# Nanobody substitutions at the interface with an HTH araC/xylS-type domain-containing protein

Target sequence: METILYIKNMVCDRCKMAVSQTLQQLALHPLNVELGEVRIEETIDDRQRETLRRRLEALGFELLDDKKQQTIEQIKAAIIKLIRYTDGDSHMNLSDYLADRLHSDYSLLSKLFSEVTGLTIERYYIMQRIERVKELIRYDQQSLTEIAHQMNYSSVAYLSSQFKSVTGMTPTQFKNLKENTRKNLDQV

Starting nanobody sequence: ELQLVESGGGLVQAGGSLTVSCAASGRTSSIKGMAWSRQAPGKERELVAGINRGGSTAYADTVKGRFTISRDNAKNTLYLQMNSLKPEDTAMYYCAASDMELAGVLGDFKYWGQGTQVTVSG

The two are predicted to dock like this:
């Protein structure tokens, strides 16, 4: 059974390495260390959690309590829902949507999220929107124009600008790379 | 409190030109992206043109080459120059502002004006 841990101030690659080493020294097996989130294979009891908390604190990291961890998970889940399951309420902006859904002030949510993940909520939201676009491109059932419409972009130009800011390439360049990768796998 | 007030709408003949403007007042320091949207009778609201604080623009395909968005950050005023107007451009035009730098969809815009009517006859 997996355990998810949220660690504040884990914002660089060196920080991720230090956390992973600390977990391994406690005989815990990290499965993933990304965006202030660590997944481990084990369940941990209160004693193990306190030991981990103290070791992380000595390195300058903060293990989030259950309430703060739940808030981060709720922010991420709400953003994914907004992107994947948006209906006619697409006029509600991100900040109002999150404040309403989580019953909390957006500035407090944004502060906690950035301190933990190293990303603004805005940046995370844009990254997740682009990940959904990548999925639709990989599924290869729609044109870029159709994808832009589904994702509520007014044009392919709007989509391409945001896609490039996140990935470093245009959606067309990404589509061509994916097609070449698929062809190479078929030839093995 | 941020307020957006549009003006400059009216009746114009097909092929004509019109400029609409939007005055922002109040907490204008929170404005990053700005846009014009429109809503024709019986249709959904759509983004027409957007501009960020640095002046980068984007346009809907239906207006590209005919419409020009601009902003005067010192006066907190947004403009839309509309040329070669068509009856299909008839709509209520809304000014919008975002607290996001990379606003690209309607849901990214938090602040909205009351709108100004543009009617293209002919």
């Amino acid at each position: 059974m997996e355990t998810i841990l949220y660690i504040k101030n884990m914002v660089c690659d060196r920080c991720k390495m230090a956390v992973s080493q600390t977990l391994q020294q406690l005989a815990l097996h990290p499965l993933n260390v990304e965006l202030g989130e660590v997944r481990i294979e084990e369940t941990i009891d209160d004693r193990q959690r306190e030991t981990l908390r103290r070791r992380l604190e000595a390195l300058g990291f903060e293990l989030l309590d259950d309430k703060k961890q739940q808030t981060i998970e709720q922010i991420k889940a709400a953003i994914i829902k907004l992107i994947r399951y948006t209906d006619g309420d697409s006029h509600m902006n991100l900040s109002d949507y999150l404040a309403d859904r989580l019953h909390s002030d957006y500035s407090l949510l944004s502060k906690l999220f950035s301190e933990v993940t190293g990303l603004t909520i805005e940046r995370y939201y844009i990254m997740q929107r682009i990940e959904r676009v990548k999925e639709l491109i990989r599924y290869d059932q729609q044109s870029l124009t159709e994808i832009a419409h589904q994702m509520n972009y007014s044009s392919v130009a709007y989509l391409s600008s945001q896609f490039k800011s996140v990935t470093g390439m245009t959606p067309t360049q990404f589509k061509n790379l994916k097609e070449n990768t698929r062809k190479n796998l078929d030839q093995v | 409190e941020l307020q957006l007030v549009e003006s400059g709408g009216g009746l114009v003949q097909a092929g004509g030109s019109l400029t609409v403007s939007c005055a922002a007042s109040g907490r204008t320091s929170s404005i990053k992206g700005m846009a014009w949207s429109r809503q024709a009778p019986g249709k959904e609201r759509e983004l027409v043109a957007g501009i960020n604080r640095g002046g980068s623009t984007a346009y809907a395909d239906t207006v590209k080459g005919r419409f020009t968005i601009s902003r005067d950050n010192a006066k907190n005023t947004l403009y839309l120059q509309m040329n070669s107007l068509k009856p299909e451009d008839t709509a209520m035009y809304y000014c919008a502002a975002s607290d996001m730098e990379l606003a690209g969809v309607l849901g990214d815009f938090k602040y909205w004006g009351q709108g100004t009517q543009v009617t293209v006859s002919g």

The target is an HTH araC/xylS-type domain-containing protein, possibly one domain of it. The site spans helices and loops in three target stretches: Ser90 to Asp96, Glu122 to Arg129, and Met151 to Ser165. The starting nanobody meets it through two binding loops, CDR2 and CDR3.

All structures and outcomes here are computed, and none is measured. Numbering is sequential along each chain and follows no antibody scheme. Each mutant carries substitutions in the binder and is compared with the template, the best design so far.

## Phe58, His102 and Tyr104

Changing alanine 58 to phenylalanine, leucine 102 to histidine and glycine 104 to tyrosine gives a mutant that is predicted to bind worse. In the template, Ala58 rests against target Tyr158, Leu102 against target Ile126, and Gly104 grazes target Tyr153 and Tyr158. Three new rings may crowd this surface, but the mutant has no reliable pose in which to check this.

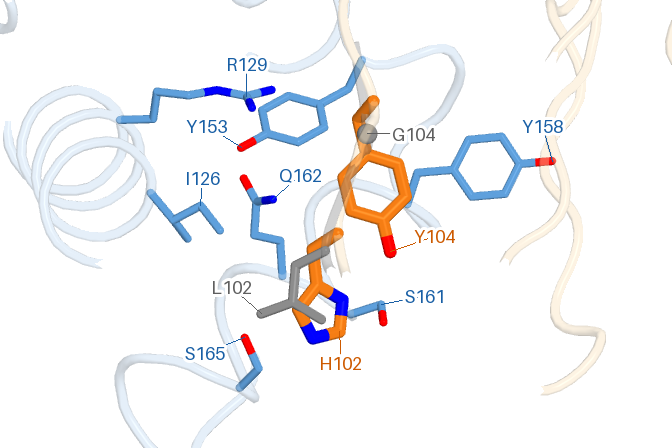
Glycine 104 to tyrosine and leucine 102 to histidine near target Ile126, Tyr153 and Tyr158, with old side chains gray, new ones orange and target residues blue. Here and below, any dashes link polar atoms that lie close in one sampled model; the discussion ignores those that don't recur across predictions.

## Tyr100 and Arg102

With methionine 100 to tyrosine and leucine 102 to arginine, the modelled interaction gets weaker. Binder Met100 normally lies across target Glu122, Tyr125 and Ile126, sharing the last with binder Leu102. The mutant's placement is uncertain, but a rigid ring and a charged side chain plausibly suit this partly hydrophobic patch less well.

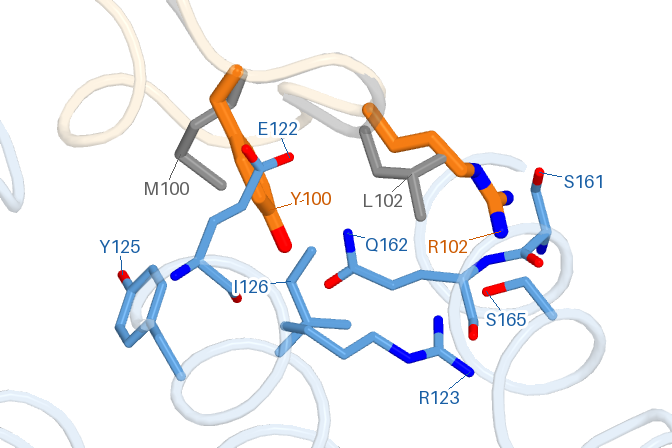
Methionine 100 to tyrosine and leucine 102 to arginine, overlaid on the template pose near target Glu122, Tyr125 and Ile126.

## Asn102 and Ala104

The pairing of leucine 102 to asparagine with glycine 104 to alanine is predicted to be tolerated, with little net change. Asn102 loses the contact with target Ile126 but keeps the backbone hydrogen bond to target Gln162. Ala104, larger by one methyl group, now sits against target Tyr153 and Gln162. The loss and gain may offset each other, and the starting design remains the template.

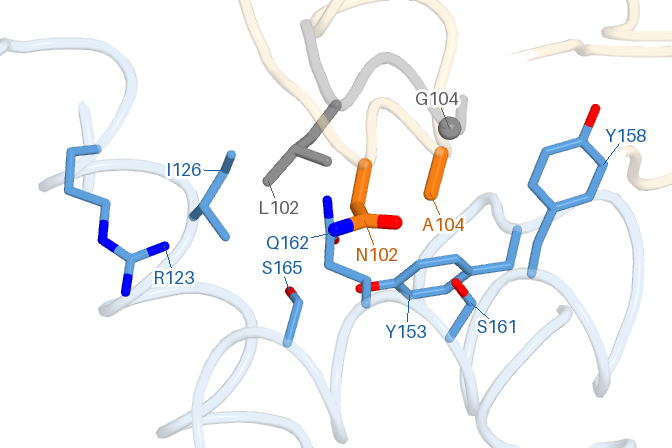
Leucine 102 to asparagine and glycine 104 to alanine, with target Ile126, Tyr153 and Gln162.

## Leu50 and His102

When glycine 50 to leucine accompanies leucine 102 to histidine, the modelled interface deteriorates, and no dependable pose emerges. In the template, both positions make backbone hydrogen bonds, Gly50 to target Tyr158 and Leu102 to target Gln162. A side chain at 50 could obstruct that close approach, although the histidine may also contribute.

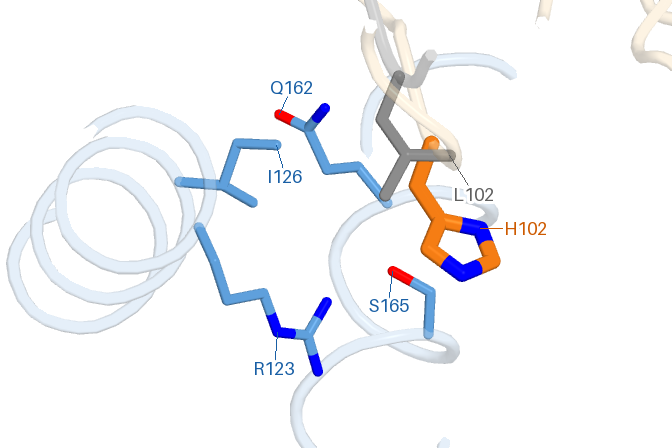
Leucine 102 to histidine beside target Ile126, Gln162 and Ser165.

## Phe58 and Phe100

Substituting alanine 58 to phenylalanine and methionine 100 to phenylalanine is predicted to be damaging. Ala58 originally meets target Tyr158, and Met100 the target helix bearing Tyr125 and Ile126. The new contacts cannot be assigned with confidence. Both positions stay nonpolar, which suggests that size or shape matters at one or both.

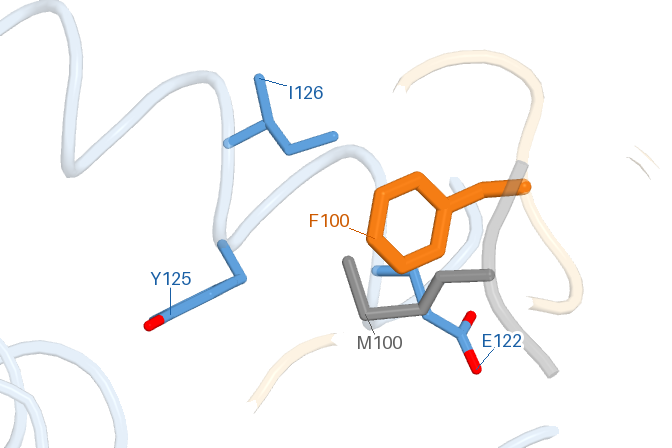
Methionine 100 to phenylalanine, with target Glu122, Tyr125 and Ile126.

## Gln104, Ser109 and Asn110

A mutant combining glycine 104 to glutamine, phenylalanine 109 to serine and lysine 110 to asparagine is predicted to bind worse. Template Lys110 lies against target Asn93, which Phe109 also brushes. Shorter side chains may give up that contact, and glutamine may be too long for the space beside target Tyr153 and Tyr158. Without a trustworthy pose, both ideas remain tentative.

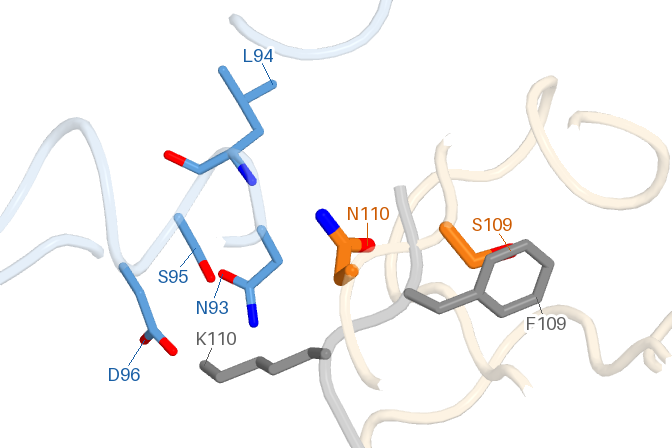
Phenylalanine 109 to serine and lysine 110 to asparagine near target Asn93, Ser95 and Asp96.

## Gln59 and Lys108

The modelled interaction gets weaker with tyrosine 59 to glutamine and aspartate 108 to lysine. Tyr59 only skims target Ser155 and Tyr158, whereas Asp108 forms a salt bridge with target Arg129. Lysine would replace that attraction with two nearby positive charges. This is a likely cause, though it is not tested alone and the mutant's position is unresolved.

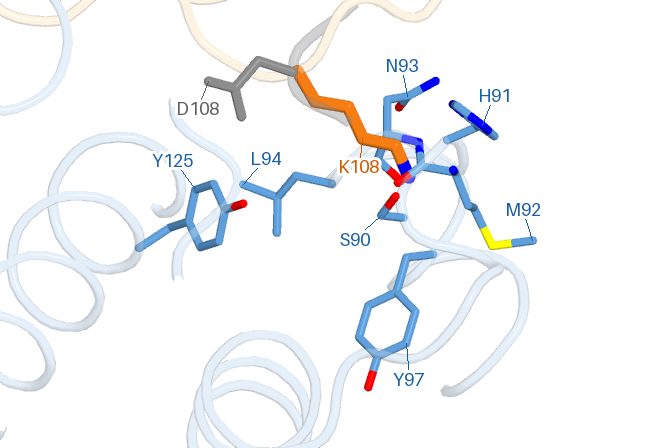
Aspartate 108 to lysine, overlaid on the template pose near target His91, Asn93 and Tyr125.

## Ala59 and Leu104

Together, tyrosine 59 to alanine and glycine 104 to leucine are predicted to be damaging. Both original residues make only glancing contact with target Tyr158, and the mutant cannot be placed reliably. Light contact does not imply spare room: glycine may occupy a gap too narrow for leucine.

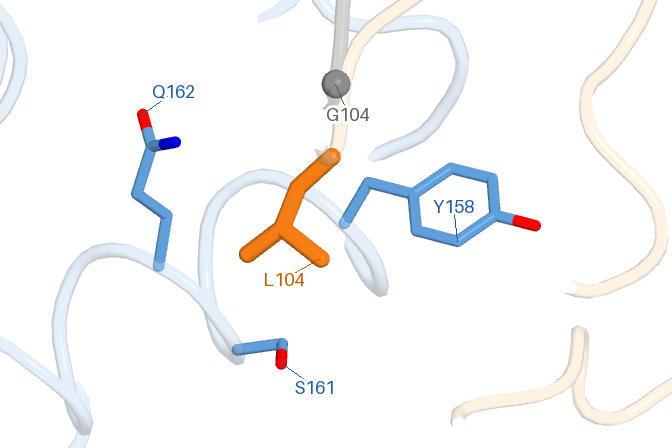
Glycine 104 to leucine, with target Tyr158, Ser161 and Gln162.

## Lys101 and Ser107

After glutamate 101 to lysine and glycine 107 to serine, the modelled interface deteriorates and its geometry becomes uncertain. Template Glu101 has a backbone hydrogen bond to target Glu122, while Gly107 passes lightly along target Ser90 to Leu94. Lysine might seem a good neighbour for a target glutamate, so these contacts do not readily explain the result.

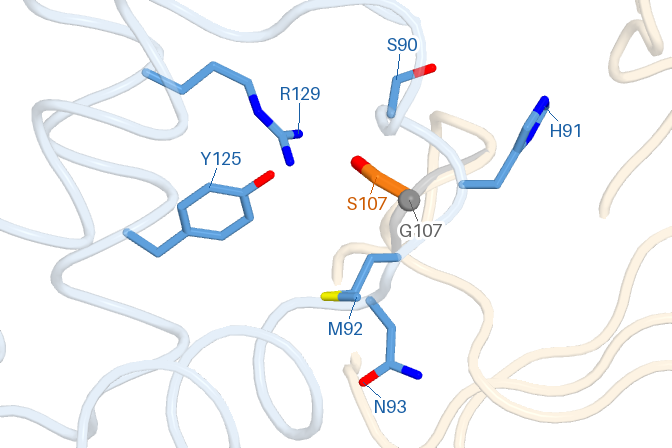
Glycine 107 to serine, overlaid on the template pose near target Ser90, His91 and Met92.

## Phe59 and Gln110

With tyrosine 59 to phenylalanine and lysine 110 to glutamine, the nanobody is predicted to bind worse. One substitution removes a hydroxyl near target Ser155 and Tyr158, and the other removes a positive charge beside target Asn93. The charge may matter because target Asp96 is nearby, but there is no credible mutant pose to confirm it.

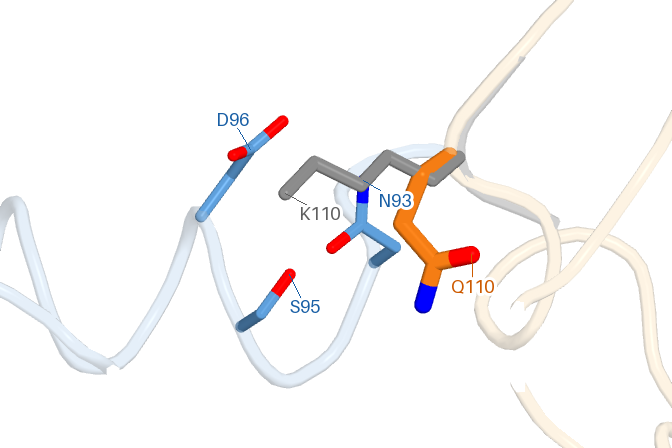
Lysine 110 to glutamine, overlaid on the template pose with target Asn93, Ser95 and Asp96.

## Ala59 and Pro103

Changing tyrosine 59 to alanine and alanine 103 to proline leaves predicted binding about the same. Position 59 stays marginal, grazing target Ser155, Tyr158 and now Ala157. Pro103 just reaches target Gln162, where alanine had no steady contact. The ring at 59 appears dispensable here, which points to Leu104 as the likelier problem in the earlier Ala59 mutant. The template is unchanged.

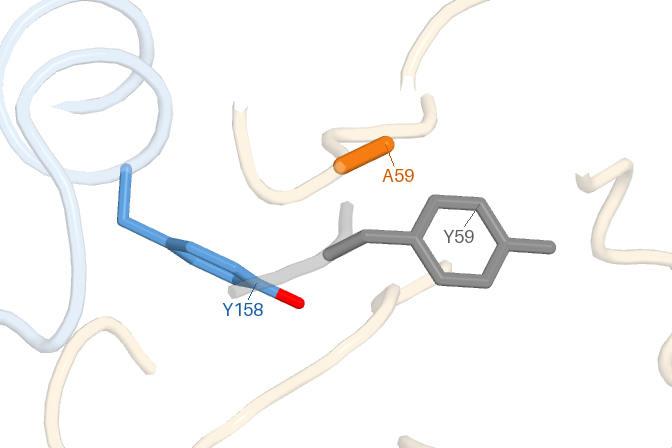
Tyrosine 59 to alanine beside target Tyr158.

## Val58, Ala104 and Thr107

The mutant with alanine 58 to valine, glycine 104 to alanine and glycine 107 to threonine is predicted to bind far better. Val58 keeps the contact with target Tyr158 and adds target Ser161. Where the two glycines made only faint contact, Ala104 settles against target Tyr153, Tyr158 and Gln162, and Thr107 against target His91. Binder Met100 also gains contact with target Leu94.

Modest additions of volume seem to fill gaps without crowding them. No single substitution can take the credit, and Ala104 earlier gave no net gain alongside Asn102. All three enter the new template.

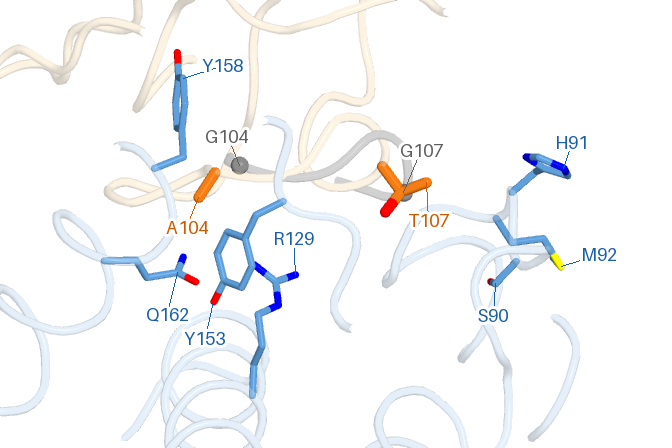
Glycine 104 to alanine and glycine 107 to threonine, with target His91, Tyr153, Tyr158 and Gln162.

## Gly99 and Asn102

With aspartate 99 to glycine and leucine 102 to asparagine, the modelled interaction gets stronger. Asp99 holds a negative charge close to target Glu122, whereas Gly99 has no steady target contact. Asn102 gives up target Ile126 but retains contact with target Ser165 and the backbone hydrogen bond to target Gln162. Elsewhere, binder Lys110 gains a salt bridge with target Asp96. Relief of charge repulsion is a plausible explanation, although the two substitutions are not separated on this template. Both are carried forward.

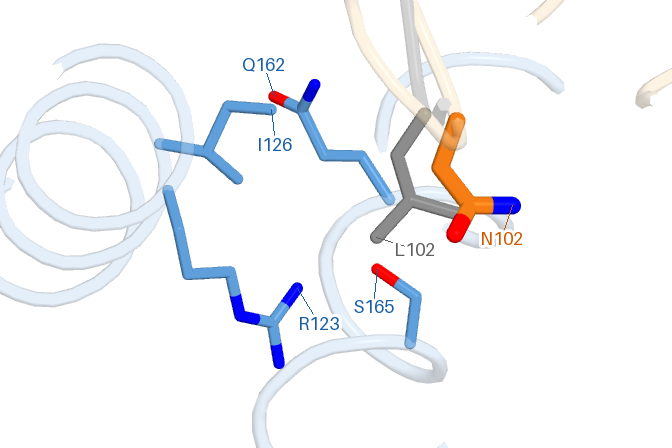
Leucine 102 to asparagine near target Ile126, Gln162 and Ser165.

## Tyr58 and Asp99

Changing valine 58 to tyrosine and reverting glycine 99 to aspartate is predicted to be strongly damaging. Tyr58 still meets target Tyr158 and Ser161, even adding a hydrogen bond to the latter, but loses valine's contact with target Ala157. In the binder framework, Leu47 no longer rests on target Ser154 and Tyr158, and Ala49 loses its backbone hydrogen bond to target Tyr158. The large ring may push the framework away, while Asp99 again sits near the like charge of target Glu122. Neither substitution is kept.

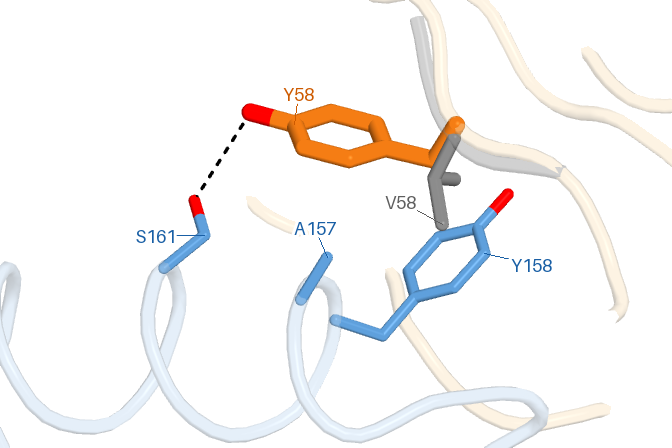
Valine 58 to tyrosine with target Ala157, Tyr158 and Ser161, the template overlaid on the mutant's pose.

## Arg59 and Tyr106

Following tyrosine 59 to arginine and leucine 106 to tyrosine, the modelled interface deteriorates sharply, leaving no reliable pose. In this template, Tyr59 only brushes target Ala157, and Leu106 target Asn152 and Ser154. Such slight contacts do not explain so large an effect. The template is retained.

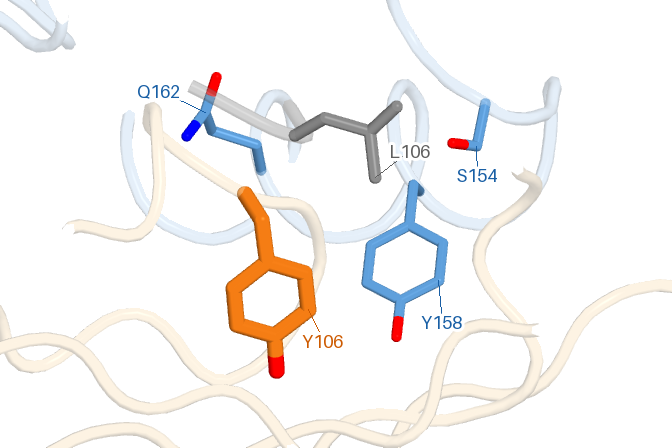
Leucine 106 to tyrosine, overlaid on the template pose near target Ser154, Tyr158 and Gln162.

## The resulting design and what the predictions favor

The best design differs from the start by Val58, Gly99, Asn102, Ala104 and Thr107. It is predicted to bind far better than the starting nanobody, and its interface is modelled with confidence.

Final sequence: ELQLVESGGGLVQAGGSLTVSCAASGRTSSIKGMAWSRQAPGKERELVAGINRGGSTVYADTVKGRFTISRDNAKNTLYLQMNSLKPEDTAMYYCAASGMENAAVLTDFKYWGQGTQVTVSG

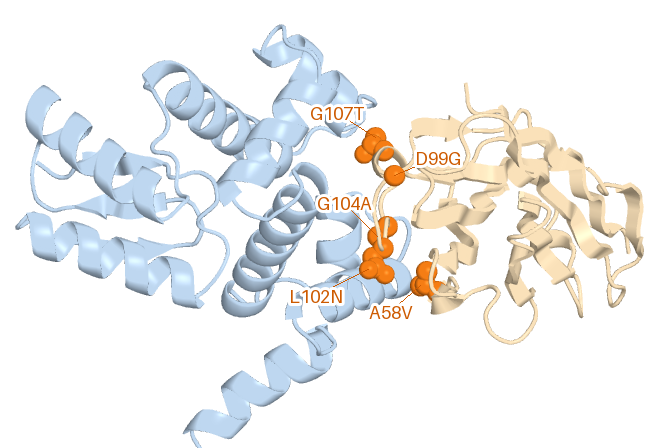
The final complex, with the target pale blue, the binder pale orange and side chains that differ from the start as orange spheres.

The predictions favor a close fit around target Tyr158, which makes hydrogen bonds to the backbone of binder Ala49 and Gly50 and is flanked by binder Leu47, Val58 and Ala104. Compact nonpolar side chains appear to suit 58 and 104. In CDR3, the favored design has flexible, hydrophobic Met100 across target Leu94, Glu122, Tyr125 and Ile126, Val105 against target Arg129, Asn152 and Tyr153, and the small Thr107 on target His91. At binder position 102, either leucine or asparagine preserves the backbone bond to target Gln162.

The predictions also favor complementary charges: binder Asp108 opposite target Arg129, binder Lys110 opposite target Asp96, and no acid at binder position 99 beside target Glu122. They argue against aromatic rings at binder positions 58 and 100, leucine at 50, histidine or arginine at 102, large side chains at 104, and loss of the original charges at 108 and 110. Each of these preferences is inferred from mutants carrying several substitutions at once.